Sequence changes in a 68-residue minibinder against an HNH endonuclease from Clostridium

The target was an HNH endonuclease from Clostridium, possibly a single domain of the full protein.

Target sequence: MSSEIHFCAICGSSYAVEDHHIMFRSQIKPLEKCPYNHIYLCPKHHRDPKEGVHFNAELDAKLKAAFKLQLEKLFTKDTYTLREIRDILKIGNNAVNKLCKNMWTYEGRYKRDDIIRACTSKYIE

Starting minibinder sequence: QSAKYRKYAKKRKAIFEKKREENKDKSPKLYEAYSLAIDLIDEFLKTGELEYFFFAVNIVGNVVAQVQ

The predicted pose of the binder on its target:
């Protein structure tokens, strides 16, 4: 029995399913351990040049848009402390410090839209 | 891609409907996750916006993993 009993989130296949990082480690390293940033996909929907999210820019953009929608569901208040951000994203102390390193604070708190932007816009900023 | 994903979405929706009912009296967290995913799949089927399908399947995957 394989310890890799995962099914492709898209089609349900159990064949050679891989863990895909929605925001790549090279894009936003602090999200590496964030469970909302992971999705399990078969090779067809992961790496296939035409149908896979990894190499198809249109599909990748849709998956990232879905991740942004998830963040909007998770972050419902106007501002958050660093500890609250850490706990919502389920990442470590070092990761949340790096994620928020260059963000403005407002009375010791971080604004919702800035947090979501930090999680989704590495190459733009 | 849209026609293929509509087929996947209908199949995943049927599975999620079954799982939602299986958890109705057992797990409010799973019941809510499947319900939201079903609504999001319906939004994808209505609008054609693929991000709703991806959001639905990611929600289910994350909540199922947390409950396990």
């Amino acid at each position: 029995m394989s310890s890799e009993i995962h099914f492709c989130a898209i089609c349900g296949s159990s064949y050679a399913v891989e863990d895909h990082h929605i925001m790549f480690r090279s894009q936003i390293k602090p999200l590496e351990k964030c469970p909302y940033n992971h999705i399990y996909l078969c090779p067809k929907h992961h790496r296939d040049p035409k149908e896979g999210v990894h190499f198809n820019a249109e599909l990748d953009a849709k998956l990232k848009a879905a991740f942004k929608l998830q963040l909007e569901k998770l972050f419902t208040k106007d501002t958050y402390t660093l500890r609250e951000i850490r706990d919502i994203l389920k990442i470590g102390n070092n990761a949340v410090n790096k994620l928020c390193k260059n963000m403005w604070t407002y009375e010791g708190r971080y604004k919702r839209d800035d947090i979501i932007r930090a999680c989704t816009s590495k190459y733009i900023e | 891609q849209s026609a293929k994903y509509r087929k996947y979405a209908k199949k995943r929706k049927a599975i999620f409907e079954k799982k939602r009912e299986e958890n109705k009296d057992k797990s409010p967290k799973l019941y809510e996750a499947y319900s939201l995913a079903i609504d999001l799949i319906d939004e994808f089927l209505k609008t054609g916006e693929l991000e709703y399908f991806f959001f639905a399947v990611n929600i289910v995957g994350n909540v199922v993993a947390q409950v396990q």

All structures, contacts and binding outcomes described here were computed by a structure prediction model; none was measured in an experiment.

1. The first design carried two replacements in binder helix 3, F53Y and F55L. Its predicted binding was weaker than that of the starting design, which therefore stayed the best design so far. F53 had lain against target I10; Y53 kept that contact and added a hydrogen bond to the I10 backbone. F55 had covered target L69, Q70 and K73, whereas L55 reached only L69 and Q70. Elsewhere, binder Y8 lost its hydrogen bond to target H45, and N58 lost its bond to the backbone of Y36. The smaller, non-aromatic side chain at position 55 may have cost contact with K73, but the two replacements were not separated.

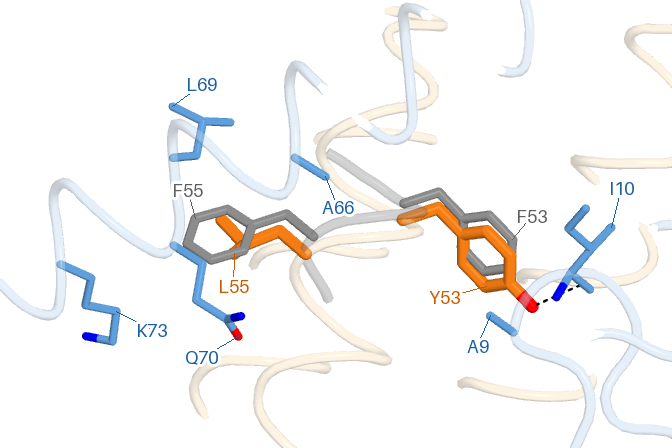
Close-up of F55L and F53Y, with the old side chains in gray, the new ones in orange and target residues A9, I10, A66, L69, Q70 and K73 in blue. These views use one predicted model apiece and draw its polar contacts as dashes; only those that persist from model to model count as bonds in the text.

2. The next design combined E43K in helix 2 with F53L and N62H in helix 3. It was far inferior by the score, and the starting design was kept. Position 43 had no steady contact with the target before or after. L53 lost the contact with target I10 that F53 had made. H62, by contrast, gained ground: N62 had touched only Y36, while the histidine met P35, Y36 and H38 and formed hydrogen bonds to the backbones of P35 and H38. Binder Y8 let go of target H45. Leucine is smaller than phenylalanine, which may explain the loss at I10, though the contacts do not account for so large a drop.

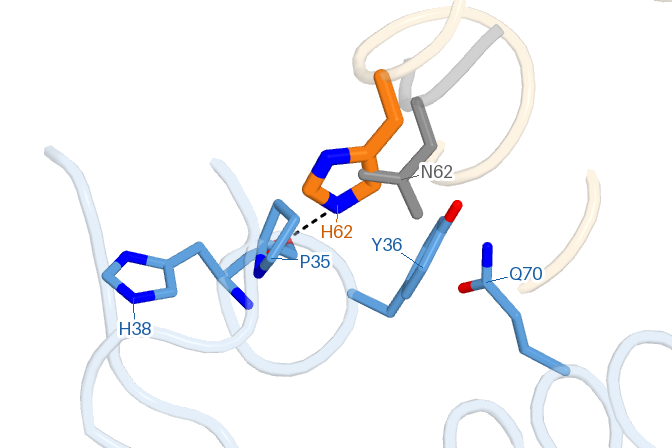
Close-up of N62H, with target residues P35, Y36, H38 and Q70.

3. Three helix 3 replacements followed: E51Q, I59E and Q66E. Together they were predicted to weaken binding greatly, so none was carried forward. In the starting design, E51 formed a salt bridge with target K62 and rested on A65, A66 and L69. The model now placed the binder differently, leaving Q51 with only light contacts to A9, K62 and A66. Positions 59 and 66 had been peripheral and remained so. Glutamine has no negative charge to pair with K62, a likely contributor to the loss, although the other two replacements cannot be excluded.

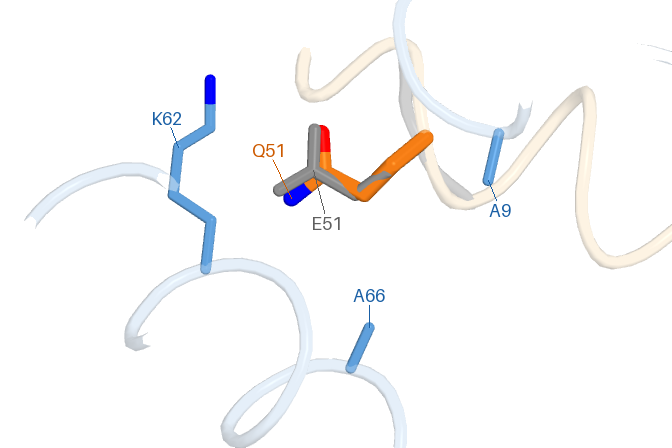
Close-up of E51Q, with the old binder laid onto the new pose and target residues A9, K62 and A66.

4. This design changed two neighboring phenylalanines in helix 3, F53H and F54E. Predicted binding was far weaker, and the starting design remained the reference. F54 had been buried against target I10, K62 and L63, with F53 also on I10. In the new model the binder sat in a different pose, where H53 had no steady contact and E54 only brushed A9 and I10. A charged glutamate is poorly suited to a hydrophobic surface such as I10 and L63, which probably counted against it. The share owed to each replacement is unknown.

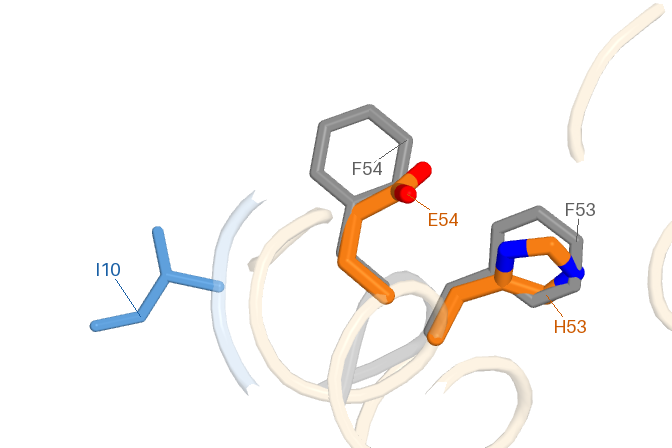
Close-up of F54E and F53H, with the old binder laid onto the new pose and target residue I10.

5. Here K4S in helix 1 was joined by F53L and Q66E in helix 3. The design was far inferior by the score and was not kept. K4 had formed a salt bridge with target E51, F53 had met I10, and Q66 had grazed Y36 and K90. The model could not place this variant reliably, so its new contacts cannot be read. Serine carries no positive charge to answer E51, which may have contributed, but the effects of the three replacements remain entangled.

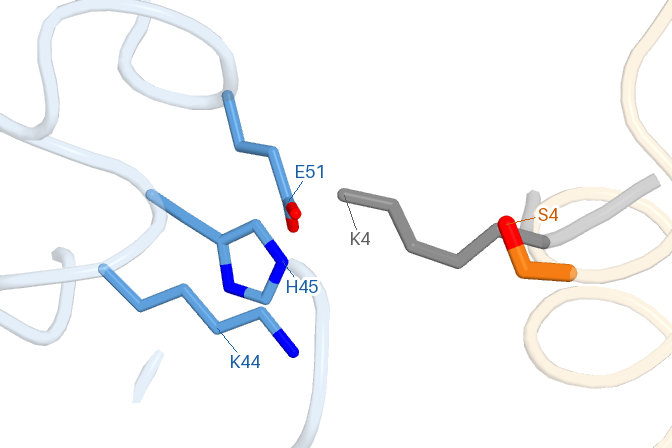
Close-up of K4S, with the variant laid onto the earlier design's pose and target residues K44, H45 and E51.

6. L36Q in helix 2 was combined with E51D and F54G in helix 3. This set was predicted to impair binding severely, and the starting design still stood. Before the change, L36 touched target K73, E51 paired with K62 above a small hydrophobic patch, and F54 filled the space by I10, K62 and L63. Again the model gave no dependable placement to compare. Glycine has no side chain with which to replace the phenylalanine's contacts, so F54G plausibly hurt, but nothing here isolates it from the other two.

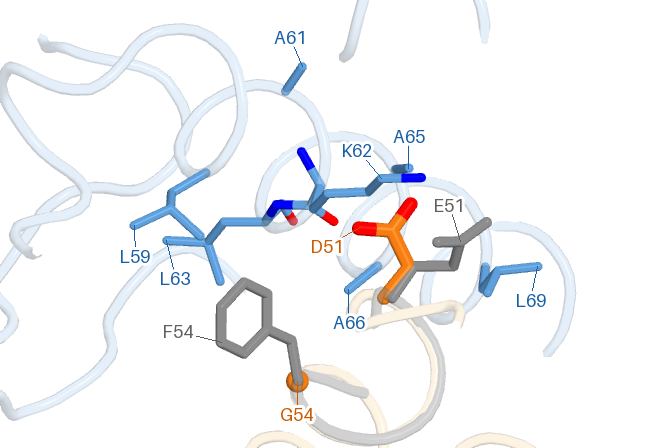
Close-up of E51D and F54G, with the variant laid onto the earlier design's pose and target residues L59, A61, K62, L63, A65, A66 and L69.

7. The seventh design contained D39K in helix 2 and N58Q and G61R in helix 3. Its predicted binding was stronger, and all three replacements were carried forward in the new best design so far. K39, like D39, had no steady target contact. N58 had bonded to the backbone of target Y36; Q58 bonded instead to the backbone of H38 and touched I39. G61 had made no steady contact, while R61 also bonded to the H38 backbone and lay against Y40. These gains came despite the loss of Y8's bond to H45 and F53's contact with I10. The longer polar side chains at 58 and 61 probably helped by reaching this strand, though their separate contributions are unresolved.

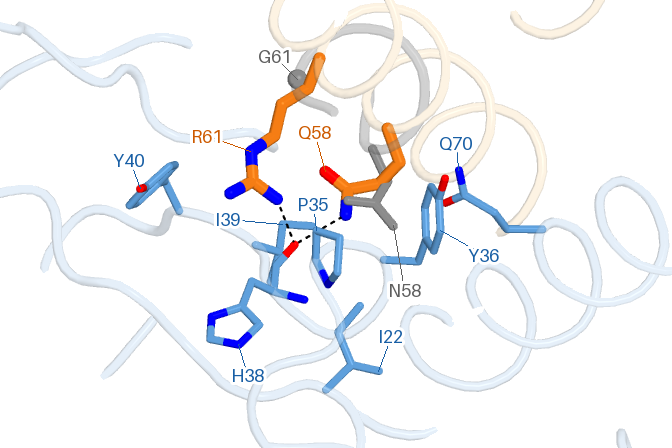
Close-up of N58Q and G61R, with target residues I22, P35, Y36, H38, I39, Y40 and Q70.

8. S35T in helix 2 was tested with I59Y and Q66E in helix 3. The design was superior by the score, and these replacements joined the best design so far. Position 35 had no steady contact with either residue. Both I59 and Y59 lay against target K73, and E66 made only a light contact with Y36. Binder F55 additionally reached A66, and R61 gained a bond to the P35 backbone. Tyrosine's larger aromatic surface may suit the K73 side chain better than isoleucine, but the improvement belongs to the set of three.

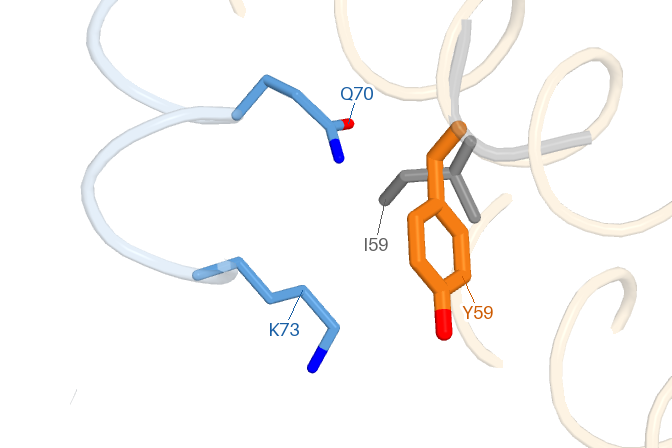
Close-up of I59Y, with target residues Q70 and K73.

9. Y8H in helix 1, E49R in the loop and L50M at the start of helix 3 were introduced together. Predicted binding was essentially unchanged, and the earlier design was retained. H8 kept target I10 and C11 but not H45. R49 could not preserve E49's salt bridge with K62, since both residues are positively charged. M50 still covered K62 and added E58. Binder K4 also lost its hydrogen bond to H45 and its salt bridge with E51, while F53 regained I10. Why the sum came out level is not evident from these contacts.

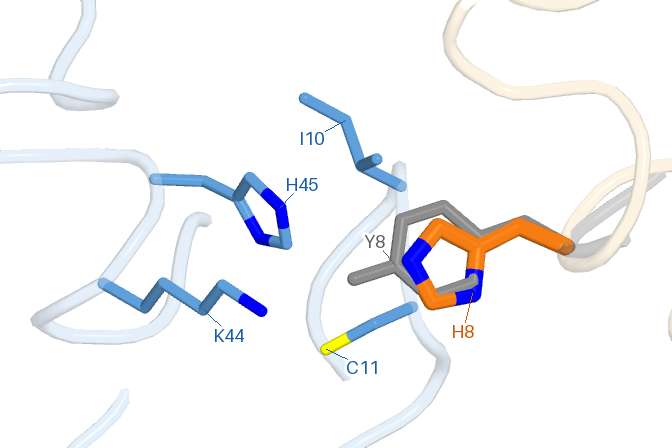
Close-up of Y8H, with target residues I10, C11, K44 and H45.

10. This design paired L36F in helix 2 with N62H in helix 3. It was predicted to strengthen binding, and both replacements were carried forward. F36 lay against target K73, as L36 had. N62 had touched Y36 alone, whereas H62 covered both P35 and Y36. R61 gave up its bond to the P35 backbone but kept its other contacts. The larger ring at position 62 may explain the added contact with P35; whether it or F36 mattered more was not tested. The same histidine had appeared in the poorly ranked second design, so its value may depend on its companions.

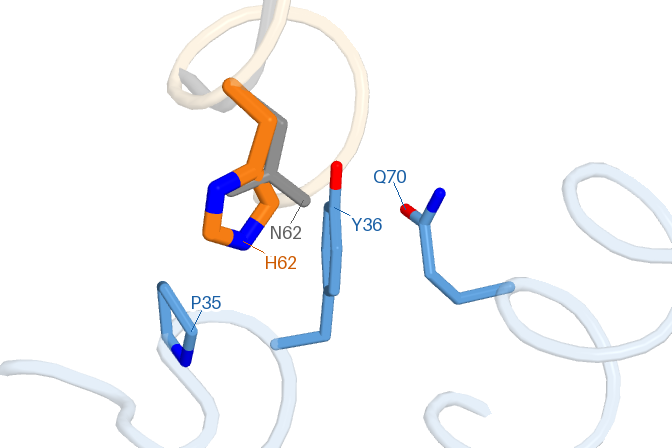
Close-up of N62H, with target residues P35, Y36 and Q70.

11. Y5K in helix 1 accompanied F53M and Y59F in helix 3. Predicted binding was far weaker, and the best design so far did not change. Y5 had lain against target I10, F53 had lightly touched A9 and I10, and Y59 had rested on K73. No reliable placement emerged for the variant, so the fate of these contacts is unknown. Putting a charged lysine where tyrosine had faced hydrophobic I10 is a plausible source of trouble, but F53M and Y59F may also have contributed.

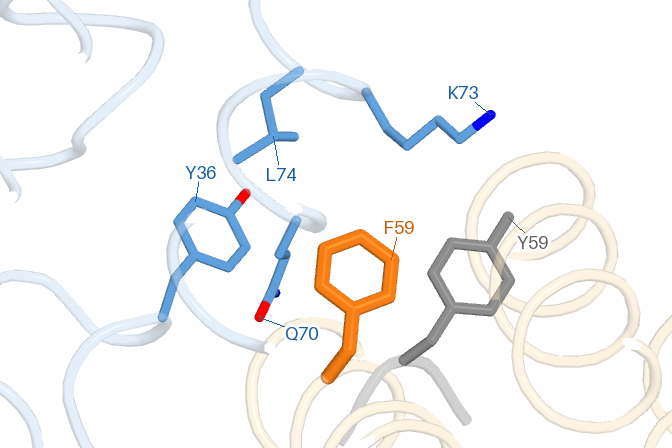
Close-up of Y59F, with target residues Y36, Q70, K73 and L74.

12. Two helix 1 replacements, K4R and R12Y, were joined by E51I in helix 3. The combination was far inferior by the score and was set aside. K4 had bonded to target H45 and paired with E51, and R12 had bonded to the backbones of C8 and A9. In a shifted pose, R4 only grazed G12 and Y12 had no steady contact. I51 touched K62 and L63, and its backbone bonded to that of A9, but the salt bridge with K62 was gone. Loss of the negative charge at binder position 51 probably mattered, alongside the unresolved effects in helix 1.

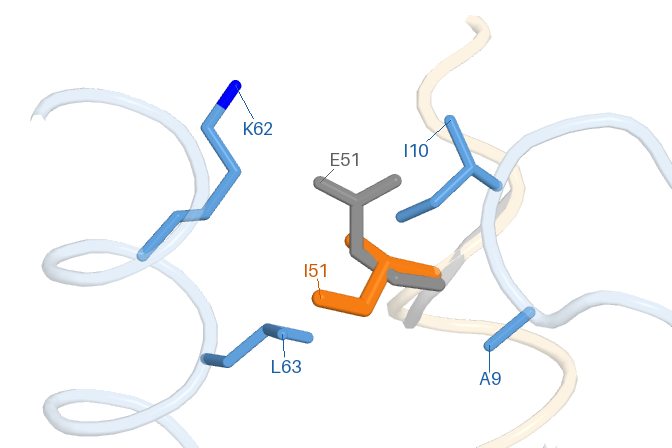
Close-up of E51I, with the old binder laid onto the new pose and target residues A9, I10, K62 and L63.

13. F55L returned, now with R61T, both in helix 3. The design was predicted to weaken binding, so F55 and R61 were kept. F55 had covered target A66, L69, Q70 and K73; L55 held only L69 and Q70. T61 lost both the hydrogen bond to the H38 backbone and the contact with Y40. Both new side chains are smaller than those they replaced, which may account for the reduced contact, but the penalty cannot be divided between them.

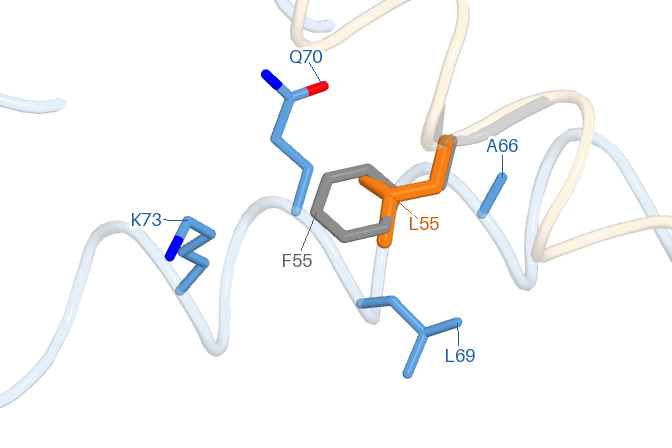
Close-up of F55L, with target residues A66, L69, Q70 and K73.

14. F53Q and H62N, again both in helix 3, made up the next design. It was inferior by the score, and the best design so far was unchanged. Q53 made the same light contacts with target A9 and I10 as F53. N62 kept Y36 but lost P35. Binder K4 lost its bond to H45, and R12 lost its bond to the A9 backbone. Asparagine is smaller than histidine, which may explain the lost P35 contact, although F53Q was changed at the same time.

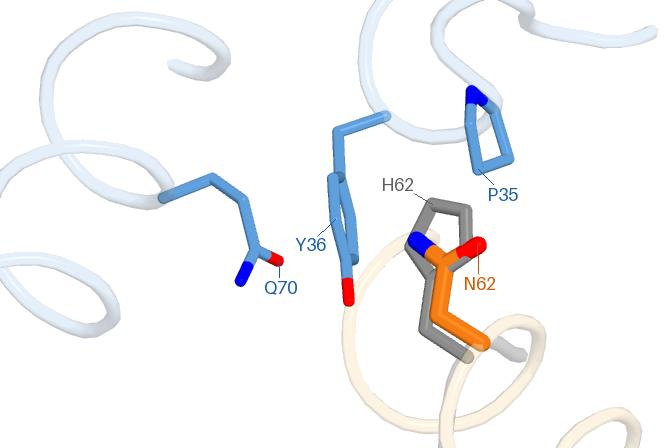
Close-up of H62N, with target residues P35, Y36 and Q70.

15. F36L in helix 2 was combined with L50I and Q58G in helix 3. Predicted binding was weaker, and none of the three was adopted. L36 made only slight contact with target K73, while I50 still covered K62. G58 lost the bond to the H38 backbone and the contact with I39. Elsewhere, K4 lost its bond to H45 and came near the like-charged K44, R12 lost its bond to A9, and H62 lost P35. Glycine offers no side chain to replace Q58's contacts, a likely part of the cost.

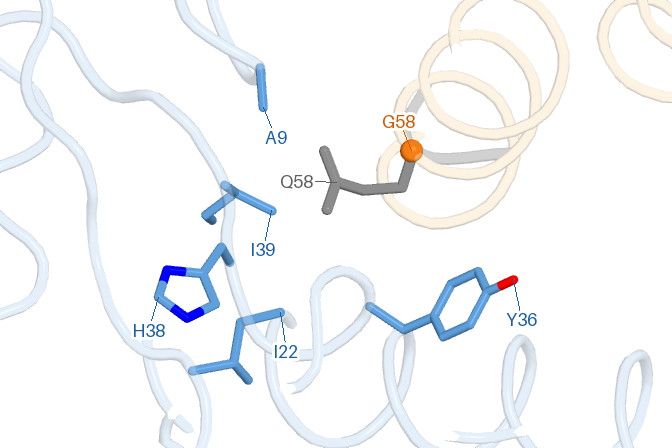
Close-up of Q58G, with target residues A9, I22, Y36, H38 and I39.

16. The last design brought together K4M in helix 1, E49R in the loop and F55A in helix 3. It was predicted to impair binding, and the best design so far was kept. M4 still touched target E51 but lost the salt bridge and the bond to H45. R49 lost the salt bridge with K62. A55 retained only L69 of the four residues F55 had covered. Alanine's small side chain probably left much of that surface exposed, though two charge pairs disappeared in the same design.

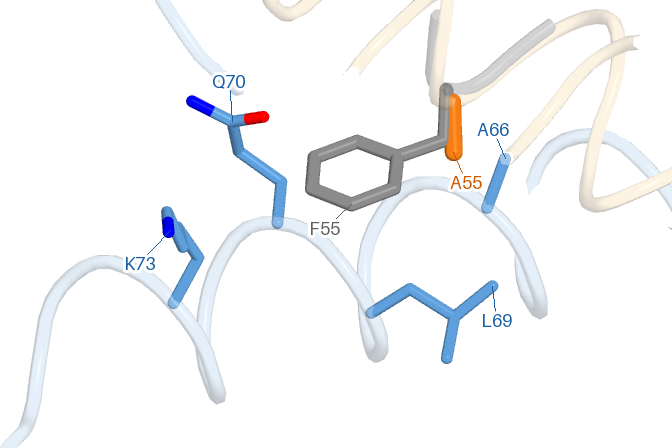
Close-up of F55A, with target residues A66, L69, Q70 and K73.

The best design overall was the one from paragraph 10, predicted to bind far more strongly than the starting design. It contained S35T, L36F, D39K, N58Q, I59Y, G61R, N62H and Q66E.

Final minibinder sequence: QSAKYRKYAKKRKAIFEKKREENKDKSPKLYEAYTFAIKLIDEFLKTGELEYFFFAVQYVRHVVAEVQ

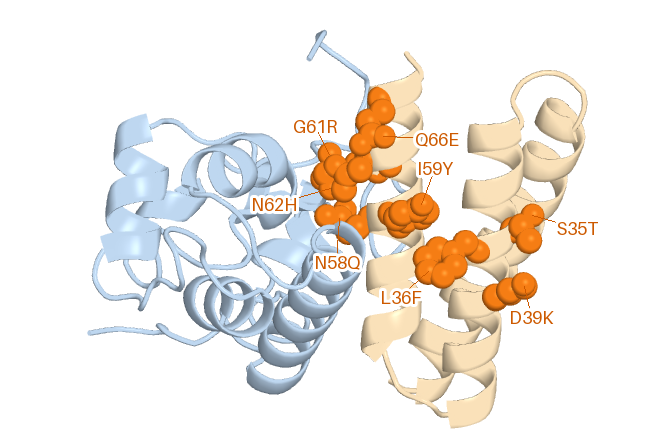
The whole final complex, with the target in pale blue, the binder in pale orange and the side chains that differ from the start shown as orange spheres.

The predictions favor a binder whose helix 3 carries most of the interface. At position 55 they favor a large aromatic side chain over target A66, L69, Q70 and K73: leucine twice and alanine once accompanied weaker predicted binding. Phenylalanine also appears well suited to position 54, beside I10, L59, K62 and L63, since designs with glutamate or glycine there fell far behind. Position 51 seems to want glutamate facing K62; glutamine, aspartate and isoleucine all appeared in much weaker designs. None of these replacements was tested alone.

Along target residues P35 to Y40, the predictions favor longer polar side chains, with glutamine at 58, arginine at 61 and histidine at 62, although histidine's record was mixed. Aromatic residues at 36 and 59 fit the K73 region in the improved designs, but tyrosine's advantage over phenylalanine at 59 remains unproven. In helix 1, lysine at position 4 suits target E51, and tyrosine at position 5 suits I10. E49 looks less critical, because losing its salt bridge once left predicted binding level. What the predictions advise against is placing charge on the hydrophobic surface around I10 and L63, trimming the large side chains at 54 and 55, or removing the acid opposite K62.